# Nanobody variants against a Sulfolobaceae RNA-binding protein

An arginine in a short loop between two cysteines was the most distinctive residue of the site studied here. The target was an RNA-binding protein from Sulfolobaceae, possibly a single domain of it, and the binder was a nanobody. All structures and outcomes below were computed rather than measured, and remain unverified predictions.

Target sequence: MSLRTKGIDAYGHMGWFTVHCRICNRSLRIGIDVVYKCPKCEKKYNAYFCEADKRTLKGKCPYCGSDLVPVI

Starting nanobody: QVQLQESGGGLVQAGGSLRLSCAASGNFSSDDTMGWYRQAPGKEREFVASIFFHGYTVYADSVKGRFTISRDNAKNTVYLQMNSLKPEDTAVYYCAVLLDGDYGYGYGERYWGQGTQVTVSS

A model of the two together, with the target as the first chain:
Amino acid sequence: MSLRTKGIDAYGHMGWFTVHCRICNRSLRIGIDVVYKCPKCEKKYNAYFCEADKRTLKGKCPYCGSDLVPVI
Amino acid sequence: QVQLQESGGGLVQAGGSLRLSCAASGNFSSDDTMGWYRQAPGKEREFVASIFFHGYTVYADSVKGRFTISRDNAKNTVYLQMNSLKPEDTAVYYCAVLLDGDYGYGYGERYWGQGTQVTVSS
């Protein structure tokens, strides 16, 4: 399994992982950018969302309707 | 593994309408999200609309109320009805399929069409 990493090496894991917003496809750096996820759909659909699209979705997962939560 | 073919683009006067179609083929599921994006010259590709497996739709603010995304699962085709077109809607429109993470084991894949030009004259 390979993760995309920007700026920080894999063993450091201080690390920024890049995901893409499921709506707009914008690159999001975990640990740097404001990122939201659906806790239920995260693995099945890579359900990560940028802040702008979290607002567009009114804070609800477009797959299951659960509240979106910040990625810490 | 997924092929997408857009059609329906063209030249239209401001205030007019166009309907884009995107026929999808290949290995994907009815659970996969389909959507439309656009790119004007010199700008980044931007989101237009998405439709999710249960029919939930999301629109960019700039097109809400004017554009309607719909899906015909029997034909594996997604549509974008564009009404009240403005010159600022001029762009190449791309269809996309976003495969679920289970198919890609958490990595998810995105497939893009070749694009269809929409030009709105004033």

Numbering runs sequentially along each chain. At the start, the binder's framework residues Y37 and F47 covered target I23 and C24. CDR2 lay against target P62 and Y63, and binder T33 in CDR1 hydrogen-bonded to that tyrosine. CDR3 ran past target R22, N25, K44 and Y45. Each variant carried several binder swaps and was compared with the working design, the best one up to that point.

## CDR2 and the middle of CDR3

The predicted effect of F52->Y/Y56->M/Y107->I was strongly negative, and no reliable pose emerged. In CDR2, F52 had packed against target I23, P62 and Y63, and Y56 against target P62, while Y107 in CDR3 only grazed target N46. A hydroxyl at 52 may fit poorly in that largely nonpolar patch, although the other swaps could have contributed.

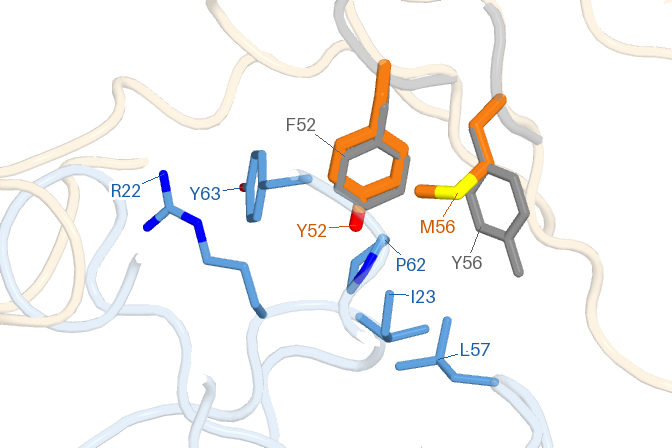
F52->Y/Y56->M overlaid on the earlier pose near target I23, P62 and Y63, with old side chains gray, new ones orange and target residues blue. Throughout, dashed lines are the polar contacts of just the one model drawn; a bond that most other predictions lack is treated as absent in the text.

F53->P/D102->Y/G108->S had a positive predicted effect and became the working design. Proline kept the contact with target Y63, though the one with target Y45 dropped out in this model. In CDR3, D102 had brushed target K44, whereas Y102 packed on target K43; the light contact at 108 moved from target N46 to R4. The pose shifted, binder H54 lost its hydrogen bond to the target P62 backbone, and binder E109 gained a salt bridge with target R22 and packing on N46. A stiffer CDR2 or the new CDR3 contacts may have helped.

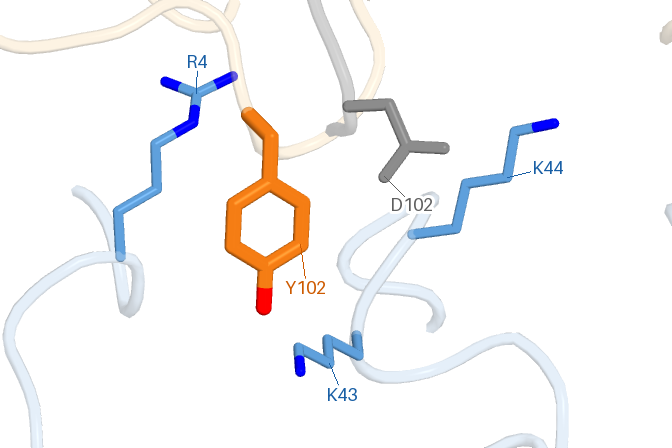
D102->Y beside target R4, K43 and K44.

For Y56->E/V58->I/Y103->L, the predicted effect was negative. The binder took a different pose, in which E56 left target P62 for a salt bridge with R22, and position 58 left target L57 for R22, I23, P62 and Y63. Position 103 traded a faint contact with target R4 for equally faint ones elsewhere. The new salt bridge apparently did not make up for the original arrangement.

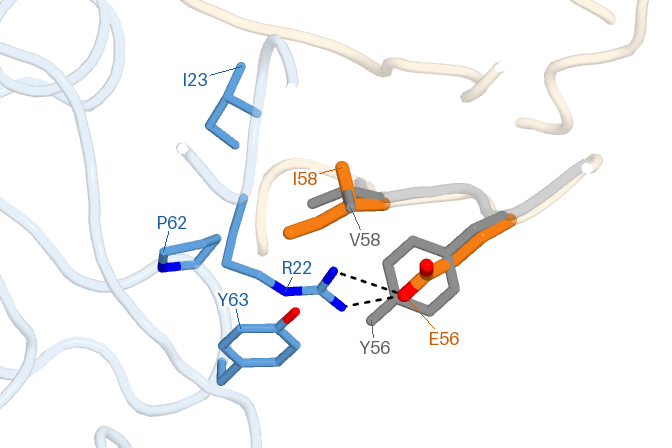
V58->I/Y56->E near target R22, I23, P62 and Y63, with the old binder overlaid on the new pose.

H54->N/Y56->K/G104->D/Y105->L was carried forward, its predicted effect being positive. H54 had by then only grazed target Y63, but N54 hydrogen-bonded to the backbone of both P62 and Y63, a task suited to a compact amide. K56 still packed on target P62, so that contact did not require a ring. D104 added a hydrogen bond to target S2 where glycine had no lasting contact, and L105 gave up a marginal contact with target T5. The added hydrogen bonds were a plausible source of the gain.

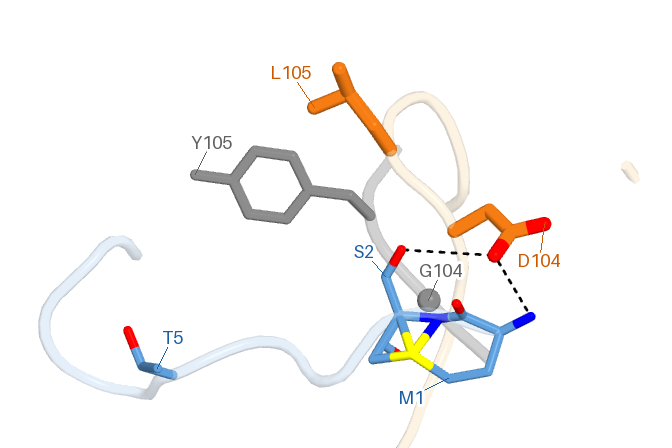
Y105->L/G104->D near target M1, S2 and T5.

## CDR3 and the flanking CDR1 positions

With L99->P/D100->L/Y103->W/L105->Q the predicted effect was neutral, and the working design stayed. P99 preserved the backbone hydrogen bond to target R22, and L100 packed on target K44 as well as Y45. Position 103 moved from target R4 to E42, K43 and Y48, while 105 stayed unengaged. The pose shifted and binder E109 lost its salt bridge, which may have offset the extra packing.

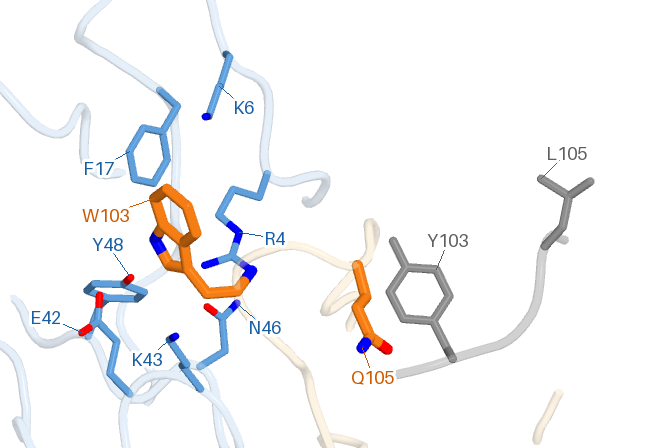
Y103->W/L105->Q near target R4, E42, K43 and Y48, with the old binder overlaid on the new pose.

F28->I/G106->Y/E109->S also had a neutral predicted effect and was not kept. Neither 28 in CDR1 nor 106 in CDR3 contacted the target steadily, before or after. Serine at 109 removed the salt bridge with target R22 at no evident net cost, suggesting that this pairing was dispensable.

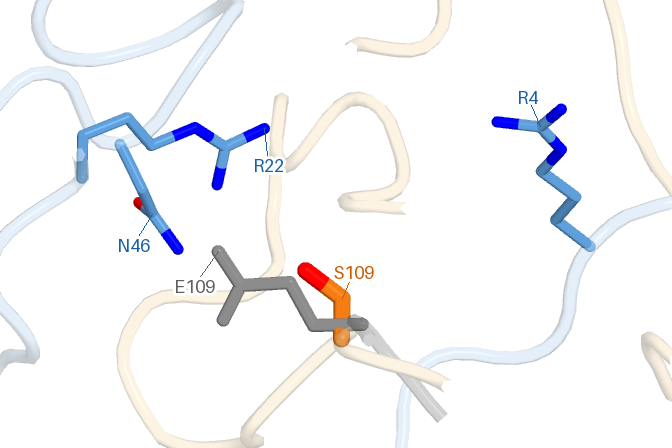
E109->S near target R4, R22 and N46.

The predicted effect of F28->I/L105->Y/G106->Y/E109->S was likewise negligible, leaving the working design unchanged. Y105 found no steady partner and Y106 only brushed target M1. The salt bridge from 109 disappeared again, as did a backbone hydrogen bond from binder L98 to target R22. Aromatic rings in this part of the loop seemed to add little.

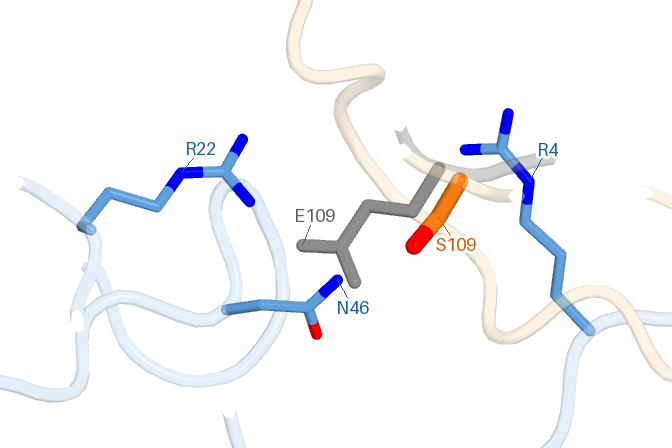
E109->S with target R4, R22 and N46 drawn.

## Contacts with the target's loops

D31->G/N54->H/L98->H/D104->E had a strongly negative predicted effect and could not be placed with confidence. N54 had bonded to the target P62 and Y63 backbone, L98 had packed on and bonded to target R22, and D104 had bonded to target S2. D31 had only grazed target Y45. Because earlier designs tolerated histidine at 54, the loss of leucine beside the arginine was a likelier cause, though it was not isolated.

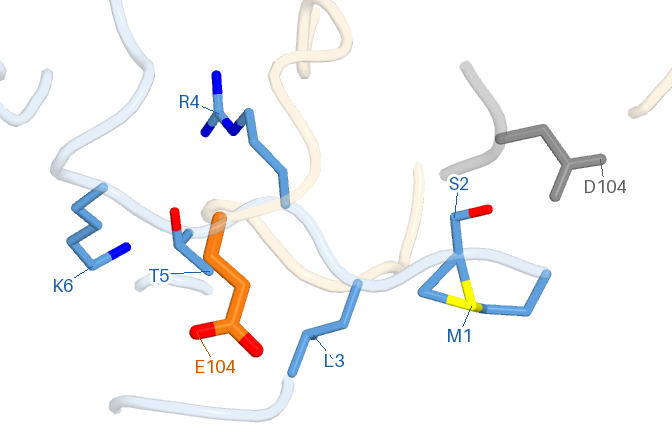
D104->E overlaid on the earlier pose near target residues M1 to K6.

For T33->D/P53->A/D104->L the predicted effect was again strongly negative, with no dependable pose. T33 had hydrogen-bonded to target Y63, and P53 packed on both Y45 and Y63 in the working design. A charge and a smaller side chain there may have undermined the hold on these tyrosines. Leucine at 104 also could not supply the side-chain hydrogen bond to target S2.

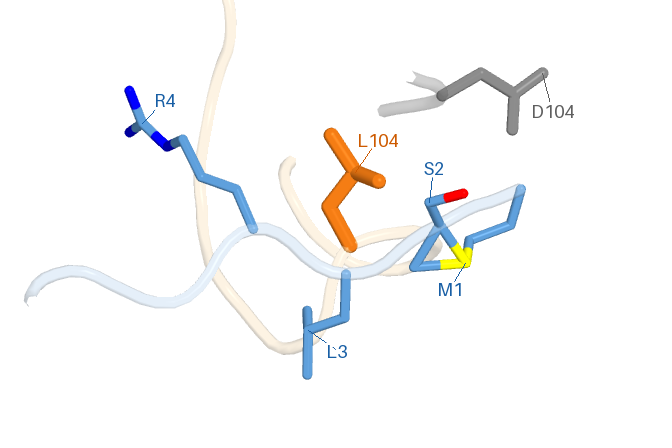
D104->L overlaid on the earlier pose near target M1, S2, L3 and R4.

A large negative effect was predicted for P53->Y/L98->M/D104->V, which bound in a different modelled pose. Y53 left the two target tyrosines and merely brushed N25, M98 moved from target R22 to C24, and V104 lost target S2. Bulk alone was an uncertain explanation at 53, since the starting phenylalanine had fitted there.

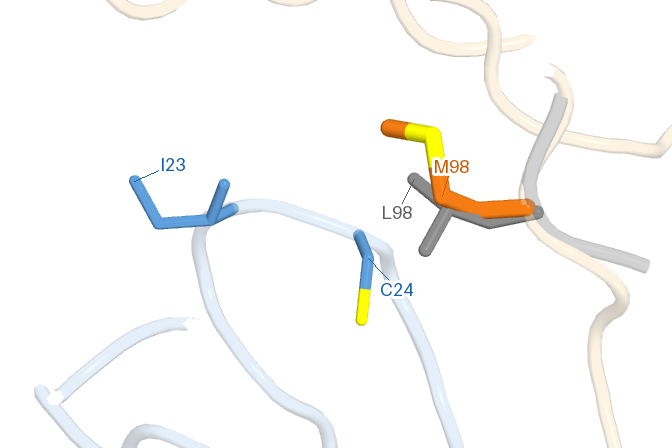
L98->M near target I23 and C24, with the old binder overlaid on the new pose.

Y59->N/Y102->W/Y103->L gave a negative predicted effect. Position 59 in CDR2 grazed target T56 with either side chain. Y102 had no steady contact in the working design, whereas W102 packed on target K6, and position 103 moved from target R4 to K43. The pose shifted, but these contacts did not clearly explain the decline.

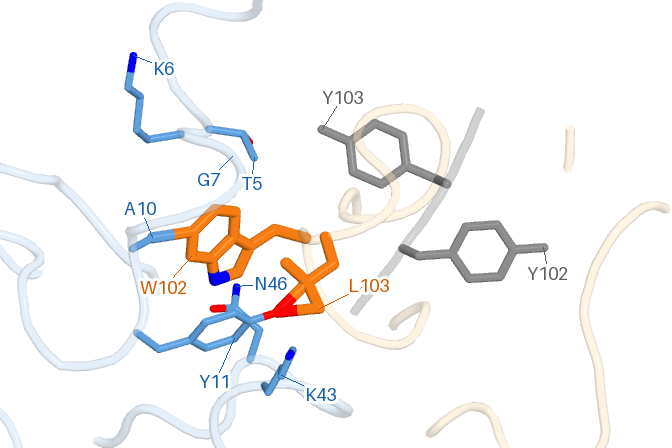
Y102->W/Y103->L near target K6 and K43, with the old binder overlaid on the new pose.

## Around target R22 and N25

The predicted effect of F28->I/D32->N/E109->S was positive, and this variant became the working design. Neither CDR1 position contacted the target steadily, before or after. S109 gave up the salt bridge with target R22 and lightly touched H20 and N25, while binder D100 took over the pairing with R22. Binder R110 gained a hydrogen bond to the R22 backbone and no longer held its charge close to that arginine's, although binder L98 lost its own backbone bond.

This tidier arrangement of charges may account for the gain. F28->I and E109->S had already appeared in neutral variants, so D32->N or the retention of G106 may have mattered indirectly.

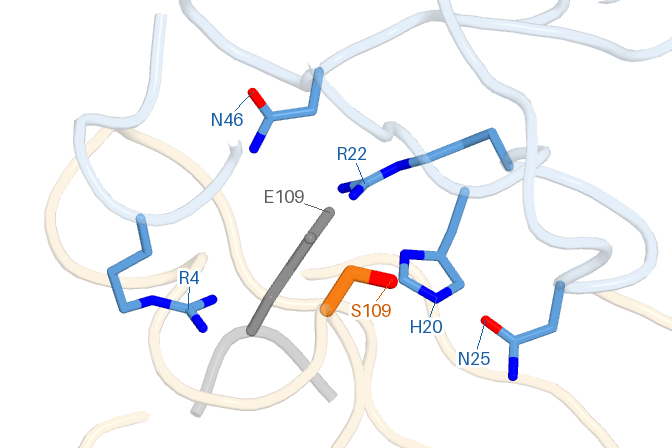
E109->S near target H20, R22 and N25.

L98->W/L105->W/R110->N had a strongly negative predicted effect. W98 spread over target H20, R22 and N25, and position 105 moved from target N46, where it had come to rest, to F17, V19 and Y48. N110 kept a hydrogen bond to target N25 but lost the arginine's packing there and its bonds to the C21 and R22 backbone. Broader aromatic contact apparently could not replace that polar network.

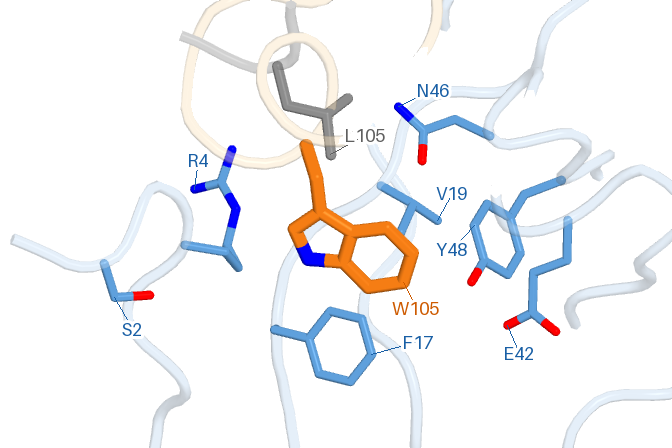
L105->W near target F17, V19, N46 and Y48.

For F52->I/L98->P/R110->K, the predicted effect was strongly negative and no credible pose was obtained. The swaps removed the ring against target I23, P62 and Y63, the leucine on R22, and the guanidinium beside C21 and N25. Lysine keeps the charge but offers less scope for several simultaneous hydrogen bonds. Any of these losses could have been responsible.

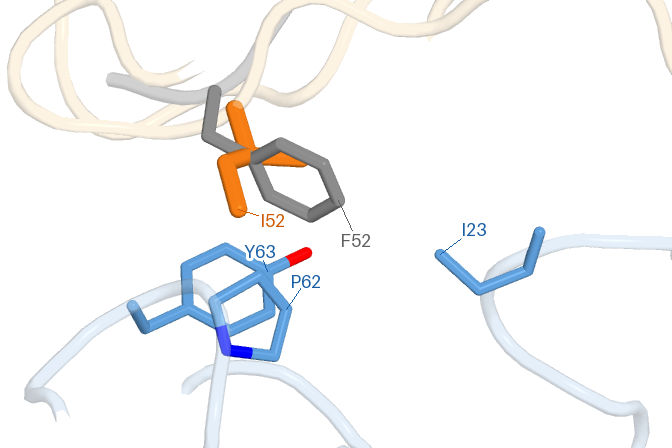
F52->I overlaid on the earlier pose near target I23, P62 and Y63.

A strongly negative effect was also predicted for D31->L/L98->W/L99->D/Y102->S, whose placement was unreliable. D31 and Y102 had only brushed target Y45 and M1, respectively, but L98 had packed on target R22 and the L99 backbone had bonded to it. Disruption beside the arginine was the likelier cause, consistent with the decline of every variant that replaced L98.

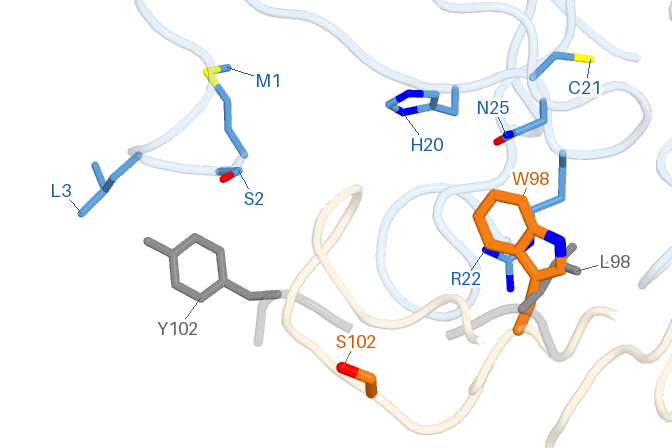
Y102->S/L98->W overlaid on the earlier pose near target M1, H20, R22 and N25.

## The hydrophobic patch and its edges

F52->Y/G106->S/Y107->N/S109->A produced a strongly negative predicted effect, without a trustworthy pose. The three CDR3 positions had made faint contacts at most, with target R4, H20 and N25. F52 was the only well-packed residue changed, which again suggested that the patch of target I23, P62 and Y63 disfavored a hydroxyl. However, both F52->Y variants also replaced Y107.

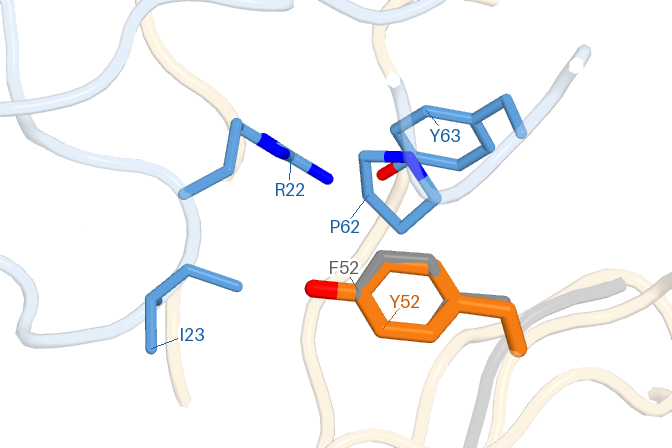
F52->Y near target R22, I23, P62 and Y63.

The predicted effect of D31->G/V58->I/S109->Y was strongly negative. I58 packed on target L57 as valine had, while G31 and Y109 lost the faint contacts of their predecessors. The pose shifted, and the binder's Y107 backbone gained a hydrogen bond to target N46. These modest changes did not explain so large a decline.

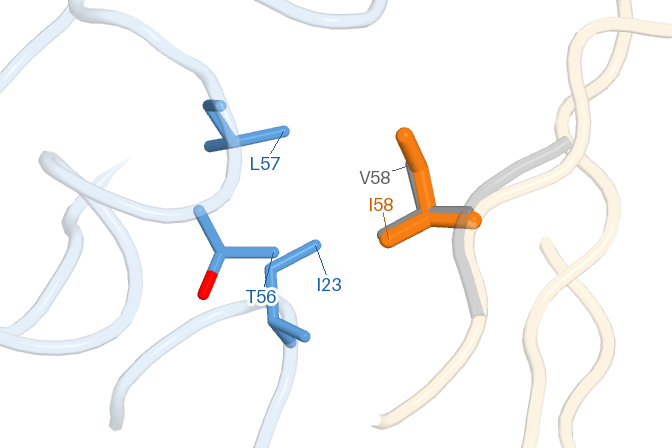
V58->I near target I23, T56 and L57.

## What the target favored

The best design overall combined F53->P/D102->Y/G108->S, H54->N/Y56->K/G104->D/Y105->L and F28->I/D32->N/E109->S. Its predicted effect relative to the start was strongly positive, and its interface was modelled with confidence.

Final nanobody: QVQLQESGGGLVQAGGSLRLSCAASGNISSDNTMGWYRQAPGKEREFVASIFPNGKTVYADSVKGRFTISRDNAKNTVYLQMNSLKPEDTAVYYCAVLLDGYYDLGYSSRYWGQGTQVTVSS

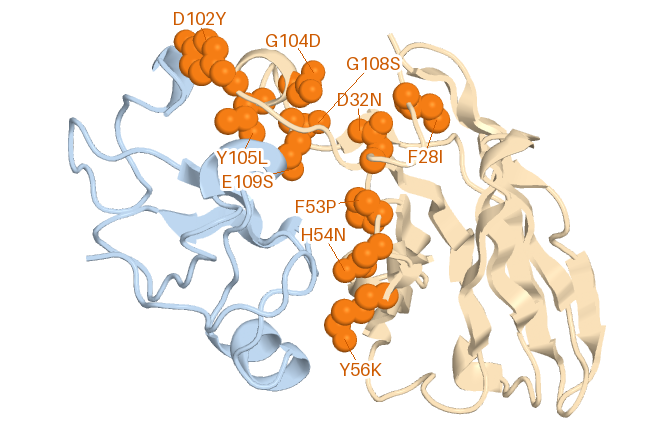
The final complex, with the target pale blue, the binder pale orange and side chains that differ from the start as orange spheres.

The predictions favored nonpolar cover for target I23, C24, P62 and Y63, supplied by binder Y37, F47 and F52, with the smaller V58 on target L57. Around target Y63 they favored compact residues: a hydroxyl at binder 33, proline at 53 and an amide at 54 to bond with the target backbone. Binder 56 could pack on target P62 as either lysine or tyrosine.

At target R22, the favored arrangement was leucine at binder 98, a backbone hydrogen bond from 99 and an acidic side chain at 100, with a small neutral residue at 109. Binder R110 tied down the adjacent target backbone and N25, and binder G101 bonded to the target K44 backbone.

The predictions argued against replacing binder F52, L98 or R110, and more tentatively against replacing D31 or D104 or enlarging V58, although none of these swaps was tested alone. Extra aromatic bulk at binder 103, 105 or 106 brought no predicted net benefit, and neither did a salt bridge gained by abandoning the original pose.